Designing a minibinder against TsaE

A phenylalanine on a surface loop was the most distinctive residue of the binding site on the target, the tRNA threonylcarbamoyladenosine biosynthesis protein TsaE from the Patescibacteria group. The site also took in a partly helical stretch where proline, leucine and valine lay among acidic side chains. The binder was a helical protein of 75 residues. All structures and binding effects described here came from computation, not measurement, and may be mistaken.

Target sequence: MKRKIHSLSKSGSSARRVERASVGMTRVRNVHDWPSVARDIATKLRPGSVLALQGPLGAGKTTFVQALASVLGATRVPKSPTFSMLRTYRVHRGPIRRLLHVDAYRIEHERDLAPLDLDVELSEPGTALVLEWPENVKKWLARRPHATLVIRIQKDGRTARLSR

Starting binder sequence: PNAAANRRLLELLAELARESEHGDFIAQVYRQVRHRLRKNPGRSAREILREIVARHEEAYGPGEPLDELEAVAAQ

A model of the two together, with the target as the first chain:
């Protein structure tokens, strides 16, 4: 009946490590850990920032984007994306006003990004971009500054590591 | 000769962006037209819009927001 002992040994040091650690490595044991990762990433986003999300299918990339939008103060879900791989979140916290979410999963050729004209979008005030499946748009990413959040599936969860 | 027509087209796009179910996409197209006009002020916004629509249709297929944009271009 007295089973709360297990929870006590994990709290303080883990919380401090996540908070104090660079965005280099964070454990994600379940979906409820994504807000902490998102809060850390949000402190590093500036207008014009590009963040690539690298990880296998099912790694939690889209869940992370939703958590990041929420941390940044998103107040509505983007309208139907039937036509576009681009979603736009209007956000209100900090210097970011728009968070763009591109899912390049179905990109066969990098030129398929051209109609989105992402450089025009990124030039709008307060705009940051999060892009899933960066391996499908390597040349586009190589031409500009960006960071990569690498998500790896582990036996008991995921790890998220920010790489520059 | 294009300045007044271009301003009117941009106004129609901005209005459509506020009214359409696809307002975020329409606003994206508005910014693309505005950007290209800033680089080439003598161009026709209507022609630029048609080029943007054609590129989207070629890459991503037809869709309701493109029909709405074509209606603006026809005015």
């Amino acid at each position: 009946m007295k089973r709360k002992i297990h929870s006590l040994s994990k709290s303080g040091s883990s919380a401090r490590r996540v908070e104090r650690a660079s965005v280099g490595m964070t454990r994600v044991r379940n979906v409820h850990d994504w807000p902490s990762v998102a809060r850390d990433i949000a402190t590093k986003l500036r207008p014009g920032s590009v963040l690539a999300l690298q990880g296998p299918l099912g790694a939690g990339k889209t869940t992370f984007v939703q958590a990041l939008a929420s941390v940044l103060g998103a107040t509505r879900v983007p309208k139907s994306p039937t036509f576009s791989m681009l979603r736009t979140y209007r956000v209100h916290r900090g210097p970011i006003r728009r968070l763009l979410h591109v899912d390049a999963y179905r990109i066969e050729h990098e030129r398929d990004l051209a109609p989105l004209d992402l450089d025009v979008e990124l030039s709008e005030p307060g705009t940051a971009l999060v892009l899933e499946w960066p391996e499908n748009v390597k040349k586009w990413l190589a031409r500009r500054p960006h960071a990569t959040l690498v998500i790896r599936i582990q036996k008991d969860g995921r790890t998220a590591r920010l790489s520059r | 000769p294009n300045a007044a027509a271009n301003r009117r087209l941009l106004e129609l796009l901005a209005e459509l962006a506020r009214e359409s179910e696809h307002g975020d996409f329409i606003a994206q197209v508005y910014r693309q037209v505005r950007h290209r006009l800033r680089k080439n002020p003598g161009r026709s916004a209507r022609e630029i819009l048609r080029e943007i629509v054609a590129r989207h249709e070629e890459a991503y297929g037809p869709g309701e927001p493109l029909d709405e944009l074509e209606a603006v271009a026809a005015q």

In the starting model, the target's loop phenylalanine, Phe83, touched binder residues Phe25, Pro65 and Leu66. From the binder's second helix, Gln28 and Gln32 hydrogen-bonded to the target backbone around Leu116, while Arg31 and Arg34 formed salt bridges with the target's Glu121 and Glu124. The third helix set His56 and Tyr60 against the target's Pro115. Each variant was built on and compared with the current lead, the best design up to that point.

The first variant, F25W, ranked lower than the starting design. Phe25, in the binder's second helix, had rested against the target's Phe83, but with tryptophan there the complex could not be modelled with confidence. The larger ring may have needed more room than the target loop allowed.

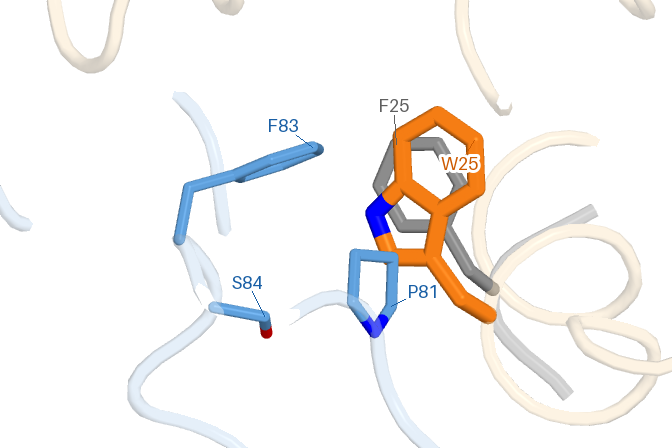
The F25W swap near target residues Pro81, Phe83 and Ser84, with the old side chain in gray, the new one in orange and the target's residues in blue. Dashes in these pictures mark polar contacts in a single prediction; some don't hold up in repeat predictions, and the text doesn't count them.

With E21F/P62Y, computed binding went down sharply. Both positions lay in binder loops at the edge of the interface, where Glu21 had only grazed the target's Lys79 and Pro62 its Phe83. The variant had no reliable placement on the target. Added aromatic bulk or the loss of a loop-stiffening proline could have been responsible, but the swaps were not tried separately.

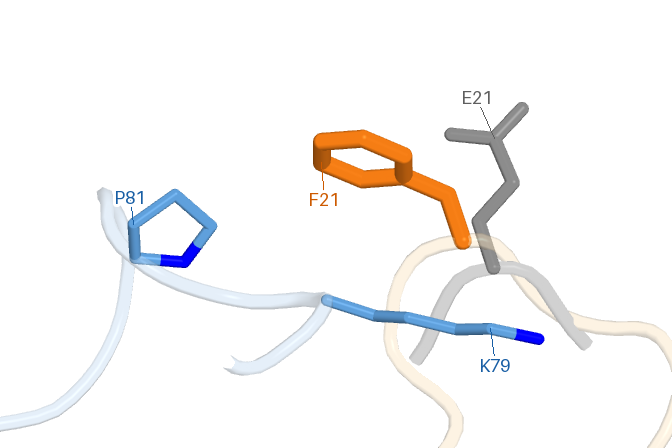
The E21F swap, shown with target residues Lys79 and Pro81.

Q28M was predicted to be advantageous and became the current lead. In the binder's second helix, Gln28 had hydrogen-bonded to the backbone of the target's Leu116 and leaned on Glu121. Methionine gave up that bond and packed against both residues, while elsewhere the binder's Asp24 lost its salt bridge to the target's Arg76. A flexible nonpolar chain beside a leucine was probably worth more here than the polar contacts that went.

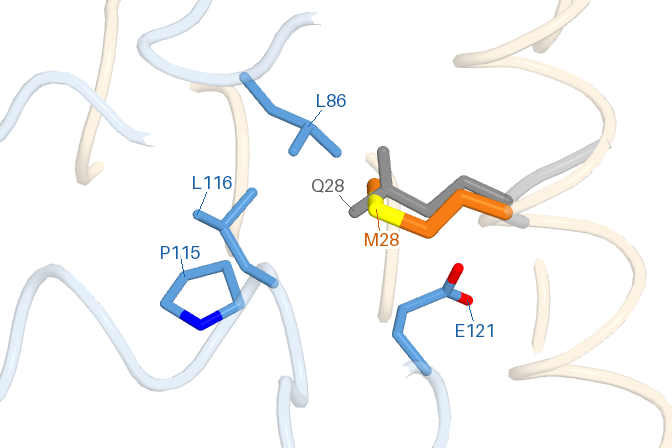
The Q28M swap among target residues Leu86, Pro115, Leu116 and Glu121.

Adding A59T made computed binding go up. Ala59, in the binder's third helix, had scarcely reached the target's Asp112 and Pro115, whereas threonine sat against both. The somewhat larger, branched side chain seemed to fill a small gap between the proteins. The current lead now carried Q28M/A59T.

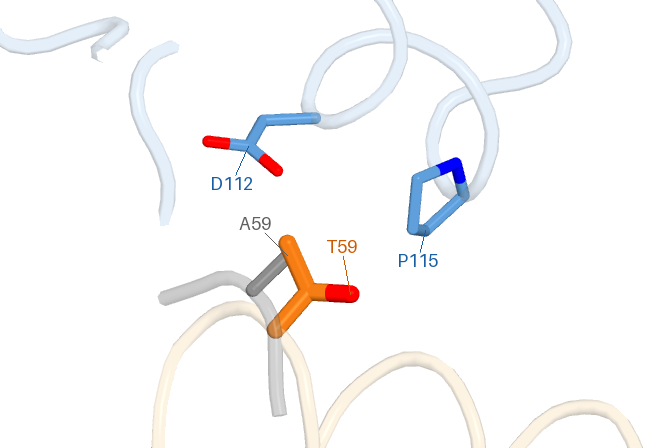
The A59T swap beside the target's Asp112 and Pro115.

The variant H35F/Y60I ranked far lower than the current lead. His35, in the binder's second helix, had touched the target's Val120. Tyr60, in the third, had lain against the target's Met85 and Pro115 and hydrogen-bonded to the backbone of Asp112. Isoleucine has neither tyrosine's reach nor its hydroxyl, which offered one explanation, but the modelled complex was too uncertain to confirm it, and the swap at position 35 could also have mattered.

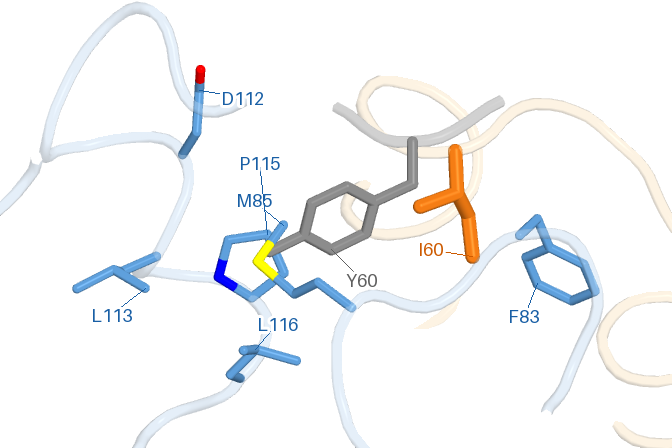
The Y60I swap with nearby target residues, including Met85, Asp112 and Pro115.

Q32E/Y60R was predicted to be severely damaging, and no dependable bound structure emerged. The binder's Gln32 had hydrogen-bonded to the backbone of the target's Pro115 and Leu116 while lying against Asp117. Charged glutamate cannot donate hydrogen bonds as an amide does, and it would put an acid next to that aspartate. Arginine at position 60 would meanwhile bring a charge to a largely nonpolar patch. Either change might have caused the drop.

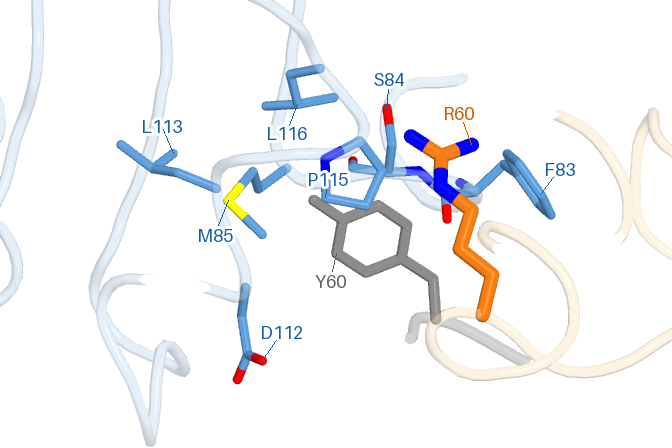
The Y60R swap, laid onto the earlier design's pose, near target residues including Phe83, Met85, Asp112 and Pro115.

For R31H/Y60F, computed binding went down a long way. The binder's Arg31 had paired with the target's Glu121 and touched Glu124, although it also sat near the positive charge of the target's Arg98. Histidine, shorter and mostly neutral, would be unlikely to keep the salt bridge, and phenylalanine at position 60 kept the ring but lacked the hydrogen-bonding hydroxyl. How this variant met the target was uncertain, and the cost of each swap remained unknown.

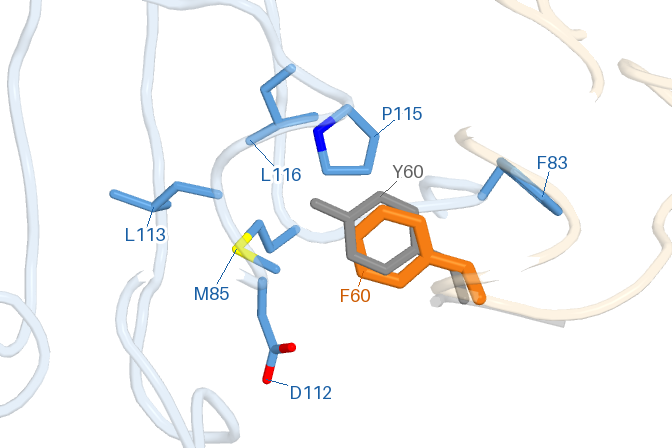
The Y60F swap, with Met85, Asp112, Pro115 and Leu116 among the target residues drawn.

T59R ranked far lower. Arginine at this third-helix position kept threonine's contacts with the target's Asp112 and Pro115 and even added a salt bridge to Asp112, so the contacts did not explain the result. One possibility was that confining a long, charged side chain and stripping away its water cost more than the new pairing returned.

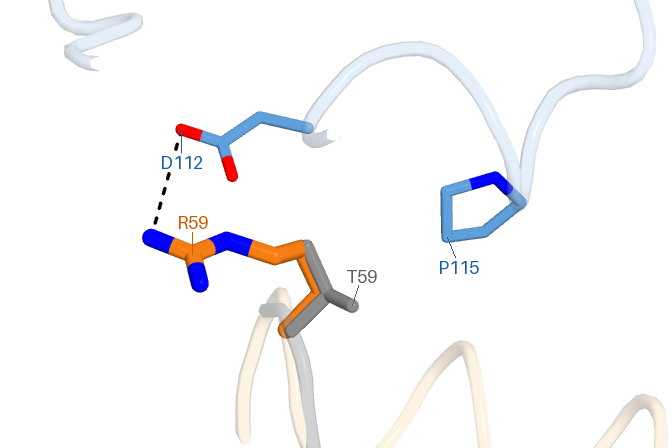
The T59R swap next to target residues Asp112 and Pro115.

The neighbouring swaps Y60L/G61A were predicted to be very damaging. Leucine touched the target's Phe83, but kept neither tyrosine's packing with Met85 and Pro115 nor its bond to the Asp112 backbone. In the following binder loop, Gly61 had brushed Phe83, and alanine made no consistent contact. The binder's Arg55 also came away from Pro115, and its Leu66 from Phe83. The pair appeared to loosen this whole side of the interface.

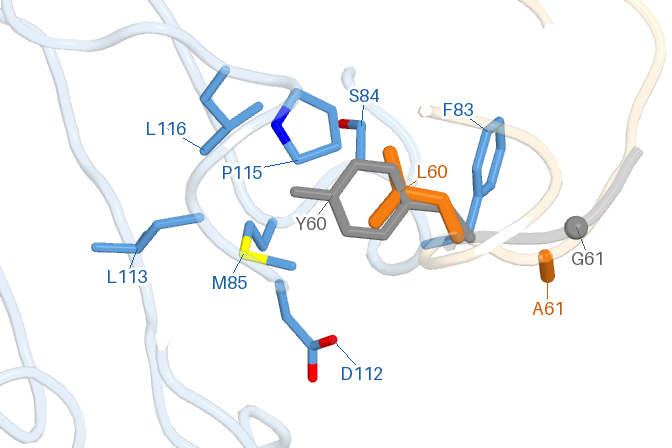
The Y60L/G61A swaps with target residues including Phe83, Met85, Asp112 and Pro115.

T59V left computed binding about where it was. Valine has nearly the shape of threonine, with a methyl in place of the hydroxyl, and it met the same target residues, Asp112 and Pro115. Taken with the alanine and arginine results, this suggested that compact, branched bulk mattered more at position 59 than polarity. The current lead kept Thr59.

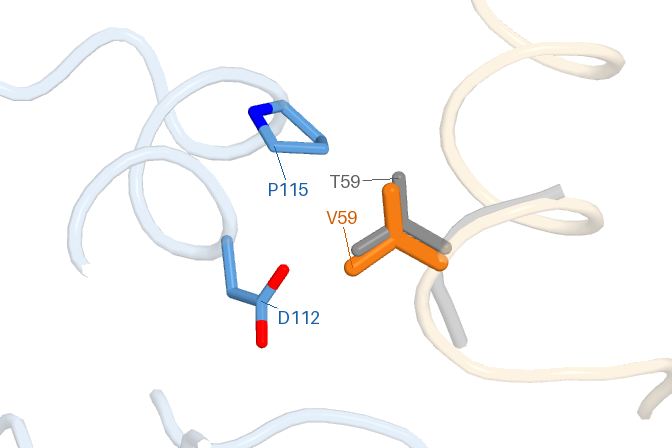
The T59V swap alongside the target's Asp112 and Pro115.

L66Q, in the binder's fourth helix, was predicted to be tolerated, ranking about level with the current lead. Glutamine lost leucine's contact with the target's Phe83, and the binder's Pro65 also parted from that ring, while its His56 gained a contact there. The new contact may have offset the losses, or the fourth helix may have contributed little. The swap was not carried forward.

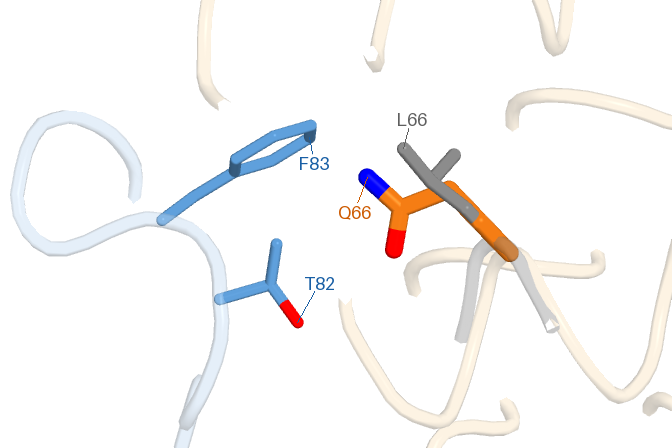
The L66Q swap, shown with target residues Thr82 and Phe83.

F25V/H35L sent computed binding down steeply. These second-helix swaps replaced the rings that had touched the target's Phe83 and Val120, respectively, and the binder could no longer be placed with any certainty. Valine branches close to the backbone and tends to suit helices poorly, while leucine may have been a poor stand-in for histidine. The paired result could not distinguish these explanations.

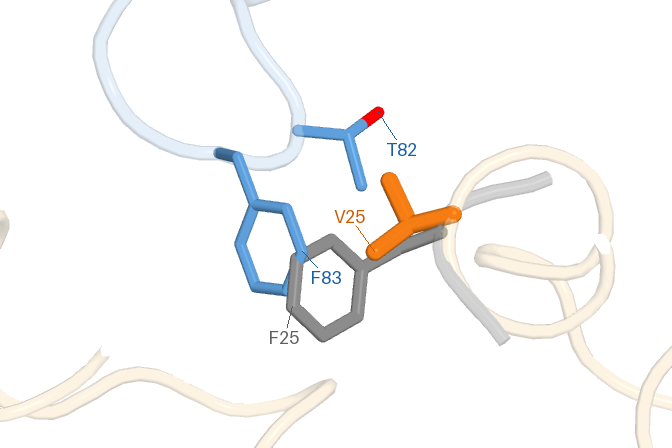
The F25V swap near the target's Thr82 and Phe83.

The single swap R31K ranked far lower and yielded no trustworthy model of the complex. Lysine preserved the positive charge, so charge alone was apparently not enough at this binder position. Arginine's longer reach and flat, hydrogen-bonding end group may have been needed to pair with the target's Glu121 while lying against Glu124. That reading also fitted the earlier variant containing R31H.

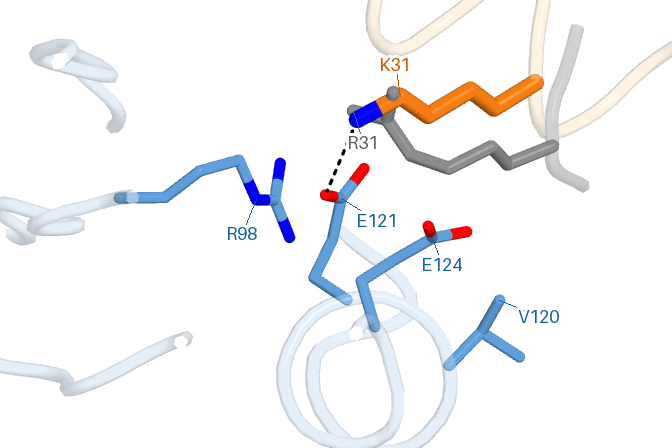
The R31K swap among target residues Arg98, Val120, Glu121 and Glu124.

G61Y was predicted to be highly damaging. The binder's loop glycine had made only glancing contact with the target's Phe83, and with tyrosine the bound arrangement was in doubt. Glycine can adopt backbone angles that strain other residues, so the turn after the third helix may have depended on it. This would agree with Y60L/G61A, although simple crowding was also possible.

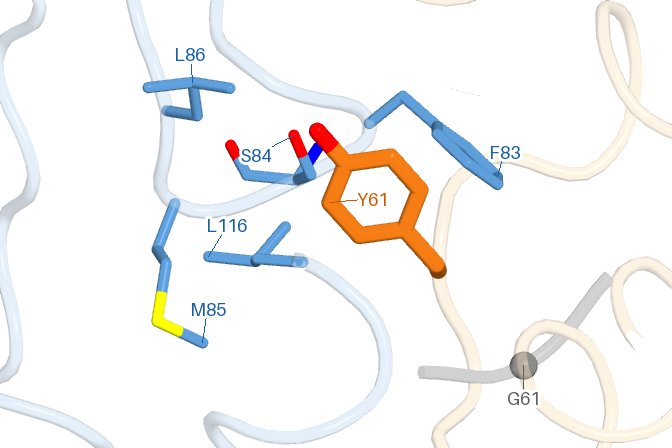
The G61Y swap, laid onto the earlier design's pose, with target residues Phe83, Ser84, Met85, Leu86 and Leu116.

With D24S/R34E, computed binding went down by a wide margin. In the current lead, the binder's Asp24 lay against the target's Thr88 and formed a salt bridge with Arg90, while Arg34, further along the second helix, paired with the target's Glu124. Serine removed the first charge, and glutamate reversed the second, which would set acid against acid. Lost charge pairing was a plausible cause, but there was no convincing structure to show it or to separate the swaps.

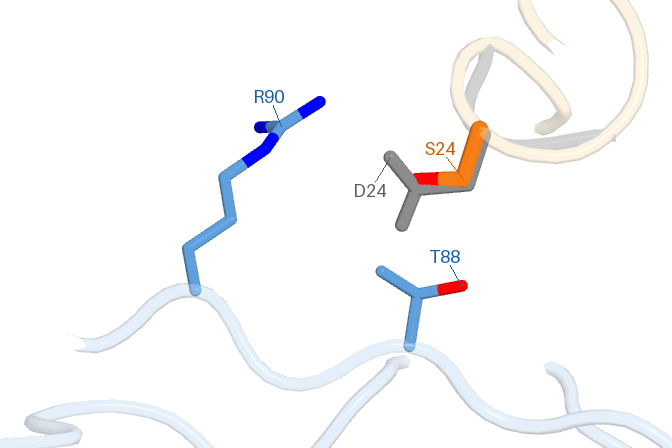
The D24S swap, laid onto the earlier design's pose, beside target residues Thr88 and Arg90.

F25A/H56L ranked far higher and became the current lead. Alanine at binder position 25 still touched the target's Phe83 and also met Thr82. In the third helix, leucine gave up the hydrogen bond from His56 to the backbone of the target's Pro115, but packed against both Pro115 and Phe83. The binder's Met28 gained a contact with Phe83 as well. Removing the binder's own ring may have let the target's ring settle among Ala25, Met28 and Leu56, although neither swap was tried alone and the gain belonged to the pair.

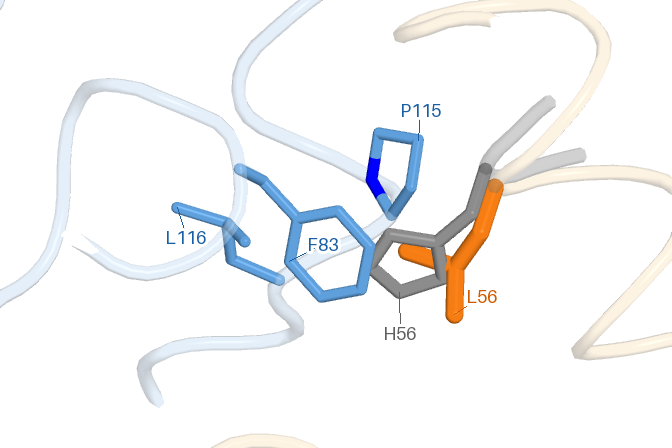
The H56L swap with target residues Phe83, Pro115 and Leu116.

The best design overall carried F25A/Q28M/H56L/A59T. It ranked far higher than the starting binder, and its interface was predicted with confidence.

Final binder sequence: PNAAANRRLLELLAELARESEHGDAIAMVYRQVRHRLRKNPGRSAREILREIVARLEETYGPGEPLDELEAVAAQ

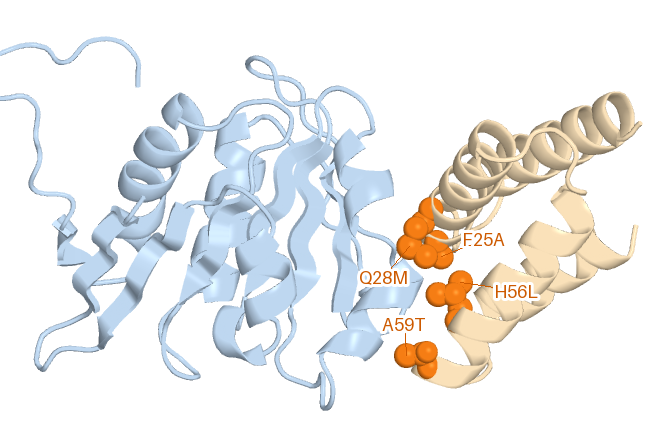
The whole final complex, with the target in pale blue, the binder in pale orange and the side chains that differ from the start as orange spheres.

Against this target, the predictions favored a nonpolar surface fitted around Phe83, Pro115 and Leu116. On the binder, that meant methionine at 28, alanine at 25 together with leucine at 56, and a compact branched residue, threonine or valine, at 59. They also favored keeping Tyr60, which finally touched the target's Phe83, Met85, Pro115 and Leu116 and bonded to the Asp112 backbone. Every variant that replaced it ranked far lower, though each carried a second swap. Leu66 mattered less, since glutamine was predicted to be tolerated there.

Along the target's acidic stretch, the predictions favored arginine specifically at binder position 31. With the weaker support of paired swaps, they also favored keeping a hydrogen-bond donor at 32, a positive charge at 34 and histidine at 35. The clearest things to avoid were tryptophan at 25, lysine at 31, arginine at 59 and tyrosine in place of Gly61, and new acidic side chains facing the target's Asp117 or Glu124 also looked unfavorable.